# Fitting a minibinder to a DUF2922 domain-containing protein

A phenylalanine, set beside a cysteine in a loop, is the landmark of this site on a DUF2922 domain-containing protein from Bacillaceae. The binder is a three-helix miniprotein of 85 residues. All structures and outcomes here are computed predictions, untested by experiment.

Target sequence: MAKTLELQFDTRDNKPFSITLSDPVEPVNPAAIAAAMEAIIAQNCFTTSGGDVTAKKGARIVERNENEIVIS

Starting binder: HRAARIVRQNAIIFIAKFMVNSQPNPEKGDMYEDEAEEALDDTADEFIERVEAAGDDDEAHEKIIEEQEDRLEDIVDEYLEKVMN

Modelled complex:
Amino acid sequence: MAKTLELQFDTRDNKPFSITLSDPVEPVNPAAIAAAMEAIIAQNCFTTSGGDVTAKKGARIVERNENEIVIS
Amino acid sequence: HRAARIVRQNAIIFIAKFMVNSQPNPEKGDMYEDEAEEALDDTADEFIERVEAAGDDDEAHEKIIEEQEDRLEDIVDEYLEKVMN
Repeated sequence: MAKTLELQFDTRDNKPFSITLSDPVEPVNPAAIAAAMEAIIAQNCFTTSGGDVTAKKGARIVERNENEIVIS
Repeated sequence: HRAARIVRQNAIIFIAKFMVNSQPNPEKGDMYEDEAEEALDDTADEFIERVEAAGDDDEAHEKIIEEQEDRLEDIVDEYLEKVMN
């Protein structure tokens, strides 16, 4: 099953901004996630609708499952 | 330029991907982190030069970004393999 790691950030204007990483290795390490998010903030290369990325907000694993339904 | 910004964004995204996925072996992850970061940043510099050389050609920019993403994925896979072995 395909999973993604969603990194959620605060921005200058408090609008949501997130970055997704594909195929995260599990189990995740919260300290490693926090370090990666701080590196993203330090690079400061994202121009969001809410301004600069300012702080970590949270992280989650997202899994998408689909069941195809036959209609006829 | 928008394309150059995307190239730099991709570099940090893939650096973050390495940092997160190296956790099964954090000691080796730390050992290779500087080298992986340098390789990813050097690749970004190469692709930024290609974006600048292409001028305002949007199709060229899209191709350059796609090629960068493929190369970054290969680099991250190479360093993660070193961490895991």

The binder meets the target with its first helix. Near one end, binder Gln9, Ile12 and Ile13 gather around target Phe46. In the middle, binder Ala16, Met19 and Val20 cover hydrophobic residues of a target helix and neighboring strands. Farther along, binder Asn21 and Pro24 touch target Val25.

Every mutation is made in the binder. Each design is built on and compared with the parent, the best design so far.

## Design 1

Problem: What happens on changing glutamine 9 to phenylalanine?

Solution: Predicted binding is greatly reduced, and the parent stays. Binder Gln9 hydrogen-bonds to the backbone of target Cys45 while resting against that residue and Phe46. With phenylalanine, the binder cannot be placed reliably. The ring has no way to make that bond and may also crowd the loop.

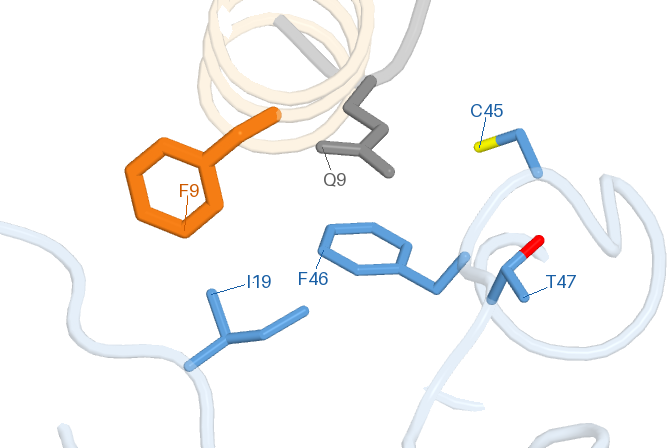
Glutamine 9 to phenylalanine near target Ile19, Cys45, Phe46 and Thr47, with the old side chain gray, the new one orange and target residues blue. The close-ups each come from a single predicted structure, whose polar contacts are dashed; the discussion ignores those that don't recur across predictions.

## Design 2

Problem: How does changing proline 24 to alanine affect the design?

Solution: Predicted binding is improved, and this becomes the parent. Alanine touches target Val25 just as proline does. The new contacts are far up the helix, where binder Arg5 now lies against target Cys45 and hydrogen-bonds to its backbone and to Thr47. Alanine restores a backbone amide hydrogen and suits a helix, so it may let the whole segment sit better.

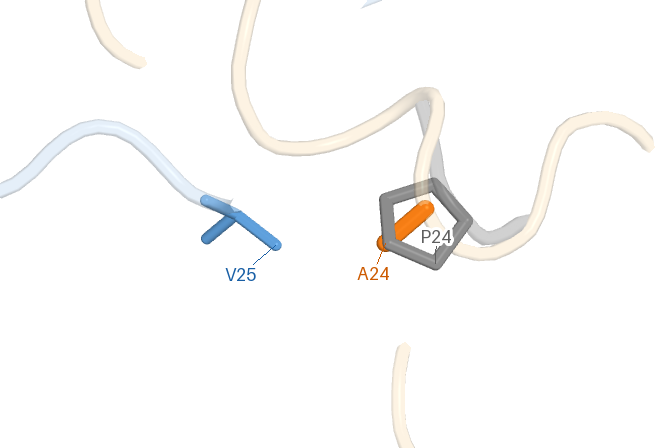
Proline 24 to alanine beside target Val25.

## Design 3

Problem: What follows from glutamine 9 to asparagine, lysine 17 to arginine and glutamine 23 to glutamate?

Solution: Predicted binding is weaker, so the parent is kept. Binder Asn9 still touches target Phe46 but loses the backbone bond to Cys45, plausibly because it is too short. Binder Arg17 touches target Ser22 without lysine's hydrogen bond, while Glu23 stays against target Asn29 and Ala32. Binder Ile12 also shifts from target Ala39 and Phe46 toward Cys45. The lost bonds are likely causes, though no mutation is tested alone.

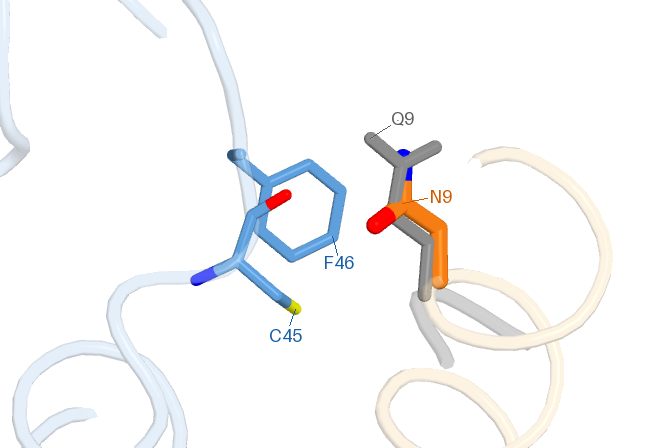
Glutamine 9 to asparagine near target Cys45 and Phe46.

## Design 4

Problem: How does the binder fare with arginine 5 to lysine, glutamine 9 to tyrosine and valine 20 to phenylalanine?

Solution: The combination is predicted to be very harmful and is dropped. No trustworthy binding arrangement emerges. In the parent, binder Arg5 and Gln9 bond to the target's Cys45 backbone, and Val20 nestles against target Leu5 and Ile33. An aromatic ring at position 9 could be enough to explain the loss, as Design 1 suggests, leaving the other mutations unjudged.

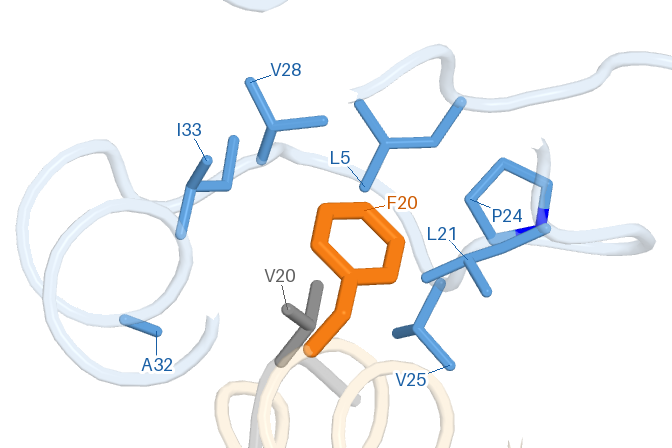
Valine 20 to phenylalanine among target Leu5, Leu21, Pro24, Val25 and Ile33.

## Design 5

Problem: What is the effect of alanine 39 to leucine with methionine 84 to histidine?

Solution: Predicted binding is stronger, and both mutations pass into the new parent. Binder position 39, in the second helix, has no lasting target contact either way. Binder His84, in the third, grazes target Val25, where methionine has no steady contact. Binder Arg5 stops packing against target Cys45 but keeps its hydrogen bonds. These contacts do not explain the gain.

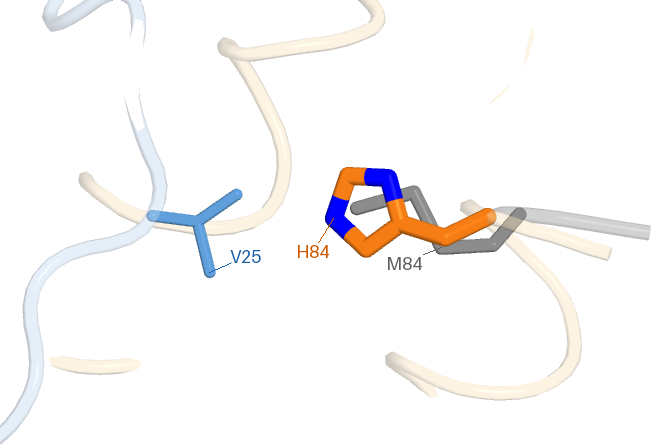
Methionine 84 to histidine near target Val25.

## Design 6

Problem: What comes of arginine 5 to leucine and glutamine 23 to glutamate?

Solution: Predicted binding is much weaker, and the parent stands. Binder Leu5 touches target Cys45 but cannot replace arginine's hydrogen bonds to that backbone and to Thr47. Binder Glu23 keeps its neighbors and adds a bond to target Asn29, while binder Asn21 leaves target Pro24. Losing arginine's polar reach is a plausible cause, but Glu23 also appears in Design 3 and cannot be cleared.

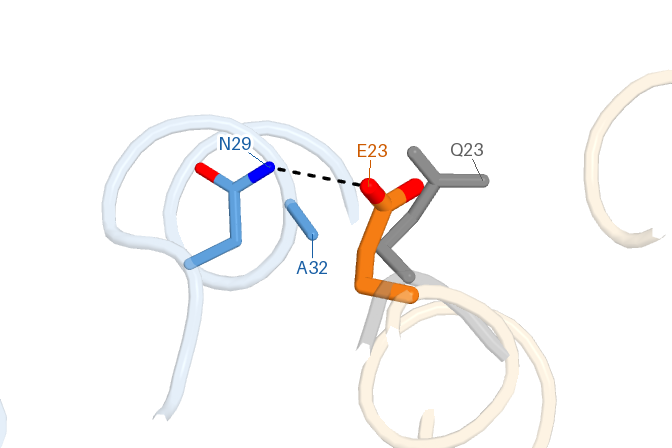
Glutamine 23 to glutamate beside target Asn29 and Ala32.

## Design 7

Problem: What does changing valine 20 to isoleucine do?

Solution: Predicted binding is essentially unchanged, so valine stays. Isoleucine keeps the contacts with target Leu5 and Ile33 and extends to Leu7 and Ala36. Meanwhile, binder Lys17 loses a bond to target Ser22, and Asn21 leaves target Pro24. The hydrophobic pocket seems to have room for an extra carbon without rewarding it.

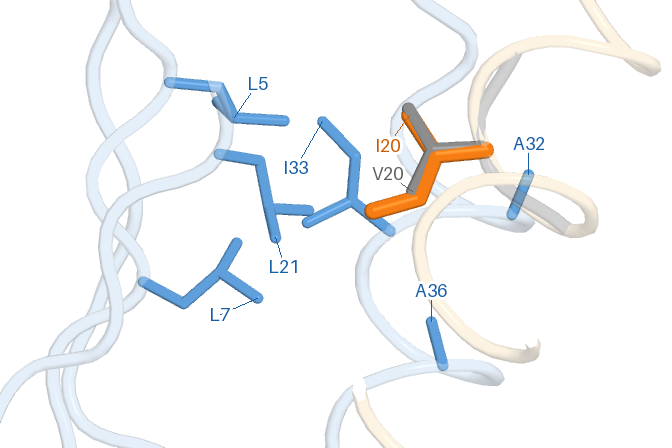
Valine 20 to isoleucine among target Leu5, Leu7, Ile33 and Ala36.

## Design 8

Problem: How does the design respond to aspartate 34 to alanine?

Solution: The mutation is predicted to be harmless but brings no gain, and it is not kept. Neither side chain at this spot in the binder's second helix stays in touch with the target, so the charge probably matters little to the interface.

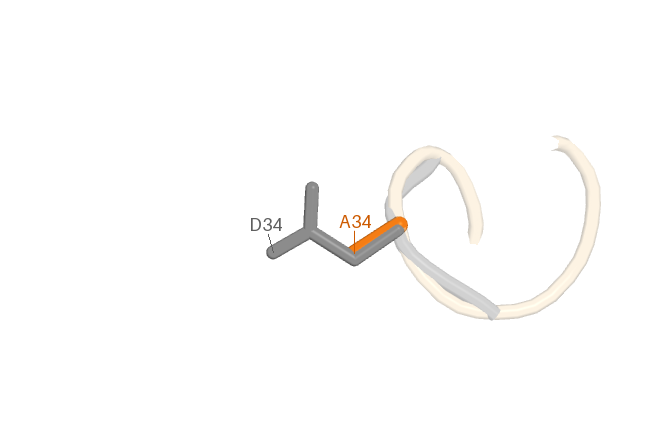
Aspartate 34 to alanine, with no target residue near enough to draw.

## Design 9

Problem: What results from arginine 8 to asparagine, valine 20 to isoleucine and alanine 24 to phenylalanine?

Solution: Predicted binding is sharply reduced, and the parent remains. Binder Asn8 touches target Cys45 as arginine does, Ile20 adds target Ala36, and Phe24 reaches beyond target Val25 to Pro27. Binder Asn21 loses target Pro24. Since Ile20 alone is tolerated, suspicion falls on the shorter, uncharged residue at 8 or the bulky ring at 24.

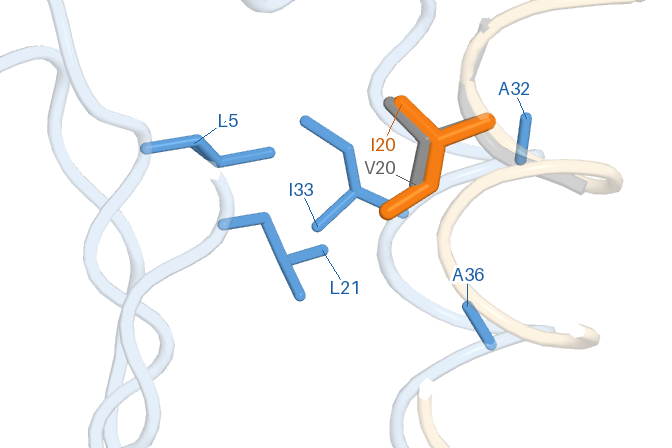
Valine 20 to isoleucine near target Leu5, Leu21, Ile33 and Ala36.

## Design 10

Problem: What happens with phenylalanine 14 to glutamine, asparagine 21 to aspartate and alanine 44 to arginine?

Solution: Together they are predicted to be helpful, and all enter the new parent. Binder Asp21 keeps asparagine's bond to the target's Val25 backbone but leaves Pro24; a carboxylate is a good partner for a backbone amide hydrogen. Binder position 14 has no steady target contact before or after, and Arg44 newly brushes target Gln43.

Elsewhere, binder Lys17 trades a bond to target Ser22 for one to the Asp23 backbone, though it also bonds to the Ser22 backbone in this design. Binder Ala24 reaches target Pro27, and Arg5 settles against target Cys45 again. The credit cannot be divided among the mutations.

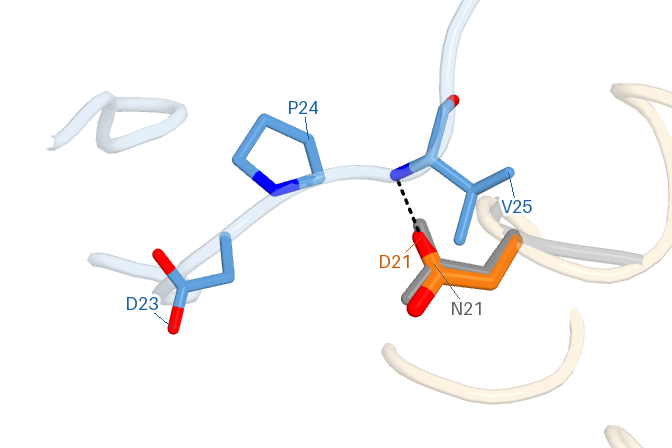
Asparagine 21 to aspartate beside target Asp23, Pro24 and Val25.

## Design 11

Problem: How do valine 20 to isoleucine and lysine 28 to arginine compare with the parent?

Solution: Predicted binding stays about level, and neither is adopted. Binder Ile20 again adds target Leu7 and Ala36 to valine's contacts. Position 28, in the binder's second helix, keeps its positive charge and still has no regular partner on the target.

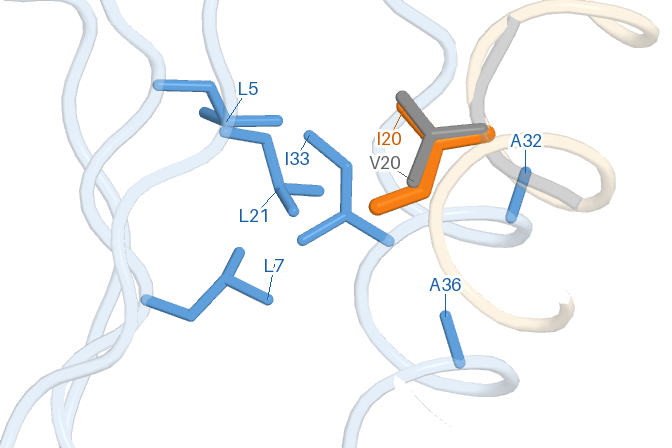
Valine 20 to isoleucine facing target Leu5, Leu7, Ile33 and Ala36.

## Design 12

Problem: What is expected from glutamine 9 to valine with isoleucine 13 to alanine?

Solution: Predicted binding is far weaker, and the parent is retained. The binder's position on the target becomes uncertain. Both original side chains lean on target Phe46, and Gln9 also bonds to the Cys45 backbone. The smaller replacements probably uncover the ring as well as removing that bond, though their effects cannot be separated.

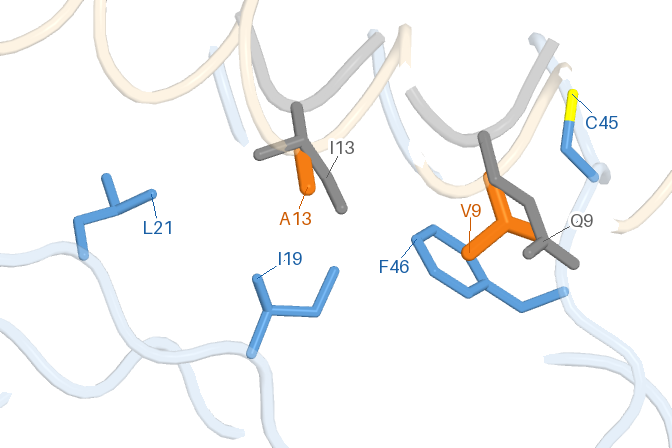
Glutamine 9 to valine and isoleucine 13 to alanine near target Ile19, Leu21, Cys45 and Phe46.

## Design 13

Problem: On the current parent, what does valine 20 to isoleucine do alone?

Solution: It is predicted to be neutral, so valine remains. Binder Ile20 spreads from target Leu5 and Ile33 to Leu7 and Ala36, and binder His84 rests against target Val25. More contact need not mean stronger predicted binding; valine apparently fills this pocket well enough.

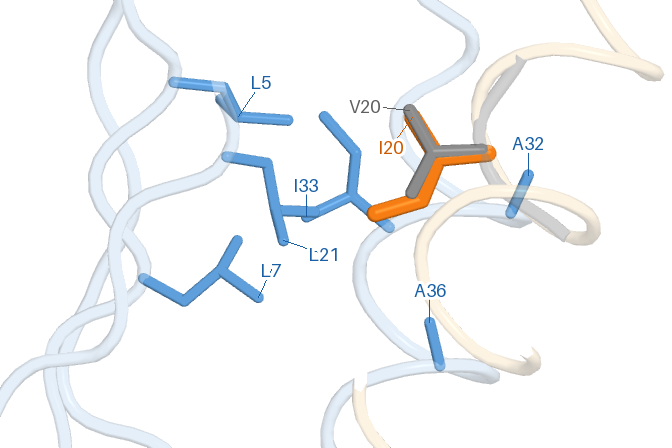
Valine 20 to isoleucine surrounded by target Leu5, Leu7, Leu21, Ile33 and Ala36.

## Design 14

Problem: What follows from isoleucine 13 to methionine, aspartate 21 to leucine and alanine 24 to phenylalanine?

Solution: This set is predicted to be strongly harmful and is discarded. Binder Met13 keeps target Phe46 and adds Ile19. Binder Leu21 moves to target Pro24, losing aspartate's contact and backbone bond with Val25, while Phe24 keeps target Val25 but loses Pro27. Binder Lys17 gives up its backbone bonds to target Ser22 and Asp23.

Binder Val20 gains target Leu21, and Gln23 gains a bond to target Asn29, but these do not compensate. The target's exposed backbone probably needs its polar partners, and Phe24, shared with Design 9, is again a suspect.

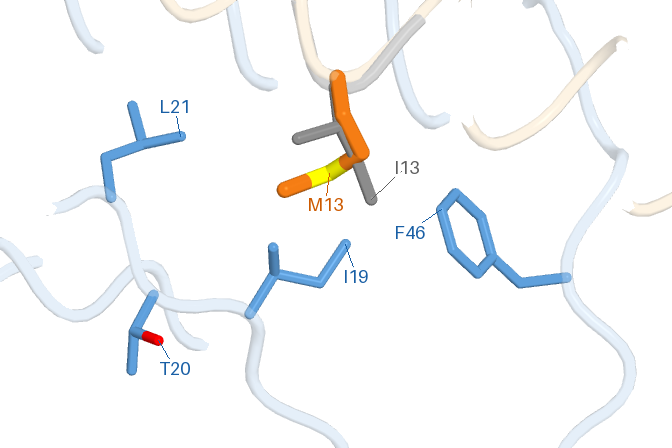
Isoleucine 13 to methionine near target Ile19, Thr20, Leu21 and Phe46.

## Design 15

Problem: What is the effect of valine 20 to isoleucine with glutamate 59 to alanine?

Solution: Predicted binding hardly moves, and the parent carries on. Binder Ile20 picks up target Leu7 and Ala36, and His84 touches target Val25, as in Design 13. Position 59, in the binder's third helix, does not engage the target with either side chain, which may be why its charge is dispensable.

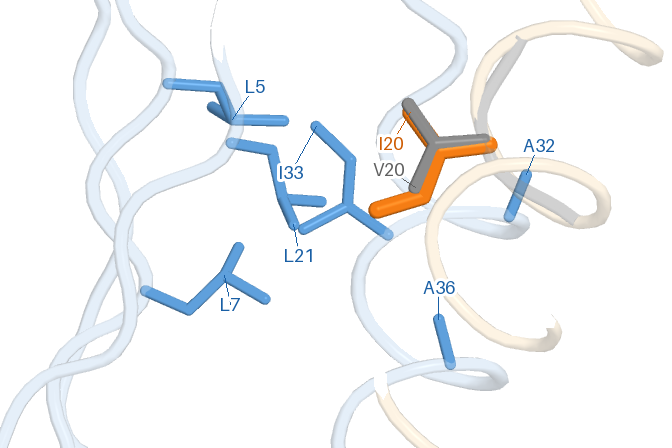
Valine 20 to isoleucine next to target Leu5, Leu7, Ile33 and Ala36.

## Design 16

Problem: How does the binder fare with valine 20 to isoleucine, glutamate 37 to isoleucine and isoleucine 65 to valine?

Solution: Predicted binding is about the same, and none is carried forward. Binder Ile20 makes its usual added contacts with target Leu7 and Ala36. Positions 37 and 65, in the binder's second and third helices, have no sustained target contact. Binder Lys17 loses its bond to the target's Asp23 backbone and Ala24 loses target Pro27, without evident net cost.

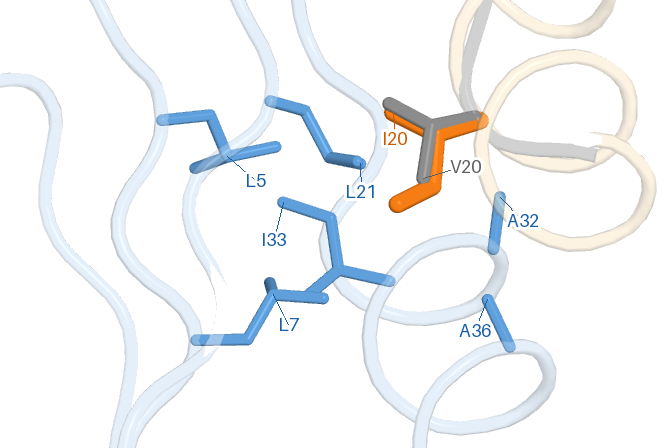
Valine 20 to isoleucine amid target Leu5, Leu7, Ala32, Ile33 and Ala36.

## Design 17

Problem: What comes of arginine 8 to alanine, isoleucine 12 to leucine and alanine 24 to serine?

Solution: Predicted binding is heavily reduced, so the parent stays. Binder Ala8 only skims target Cys45, where arginine lies against it. Binder Leu12 keeps target Ile40 and Gln43 but loses Ala39 and Phe46, and Ser24 keeps target Val25 but loses Pro27. Binder Ala16 leaves target Ile40 and Lys17 loses the target's Asp23 backbone, although His84 gains target Val25. The helix seems to loosen along its length, with no single mutation clearly responsible.

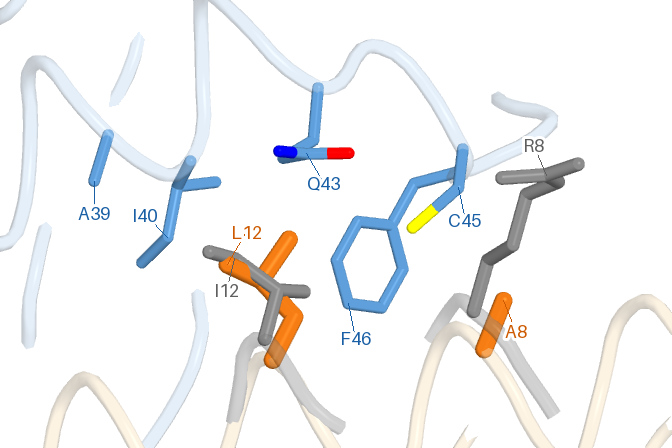
Isoleucine 12 to leucine and arginine 8 to alanine near target Ala39, Ile40, Gln43, Cys45 and Phe46.

## Design 18

Problem: What does changing glutamate 33 to methionine do?

Solution: Predicted binding is effectively unchanged, and glutamate is kept. This position in the binder's second helix makes no persistent target contact, so exchanging a charge for a hydrophobic chain probably leaves the interface undisturbed.

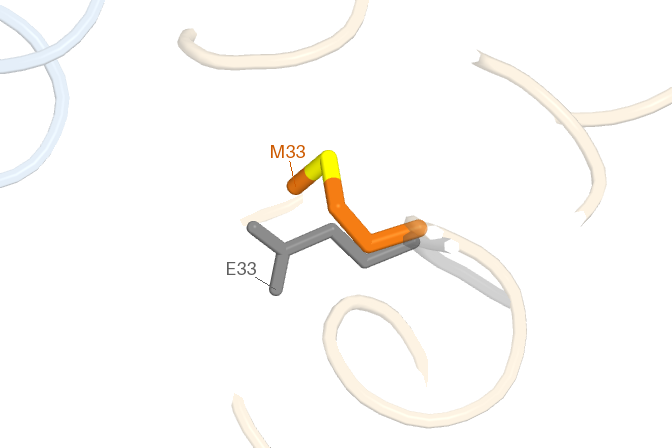
Glutamate 33 to methionine, with no target residue close enough to show.

## What this target wants from a binder

Design 10 is the best overall, with a confidently modelled interface and much stronger predicted binding than the start. Its new residues are Gln14, Asp21, Ala24, Leu39, Arg44 and His84.

Final binder: HRAARIVRQNAIIQIAKFMVDSQANPEKGDMYEDEAEELLDDTRDEFIERVEAAGDDDEAHEKIIEEQEDRLEDIVDEYLEKVHN

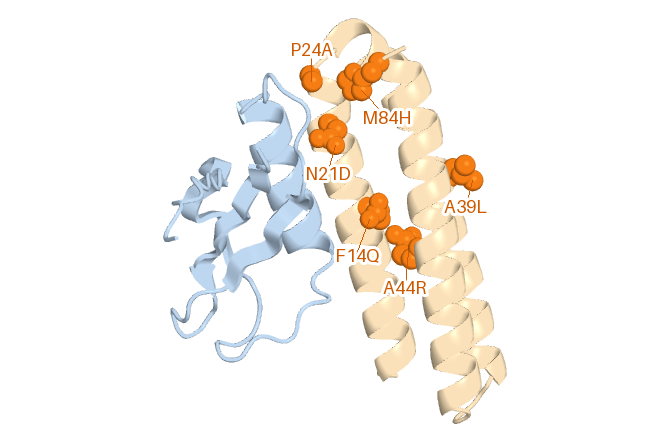
The whole final complex, with the target pale blue, the binder pale orange and side chains that differ from the start as orange spheres.

The predictions favor a helix with a hydrophobic center and polar anchors on both sides. At the target's Cys45 and Phe46, they favor glutamine at binder position 9, long enough to bond to the backbone. Every design replacing it has weaker predicted binding. Arginines at binder positions 5 and 8 and isoleucines at 12 and 13 also look worth keeping, although they are only changed in combinations.

In the center, binder Ala16 and Met19 cover the target helix, and position 20 accepts valine or isoleucine about equally. Beyond them, the predictions favor binder Lys17 toward the target's Ser22 and Asp23 backbone, a hydrogen-bonding Asp21 toward target Val25, Gln23 beside target Asn29, and a small alanine at 24.

They argue against replacing the polar anchors with hydrophobic side chains, against proline at binder position 24 and, less certainly, against a large ring there. Mutations away from the interface are mostly neutral in these predictions, and extra contacts alone are no sign of a better design.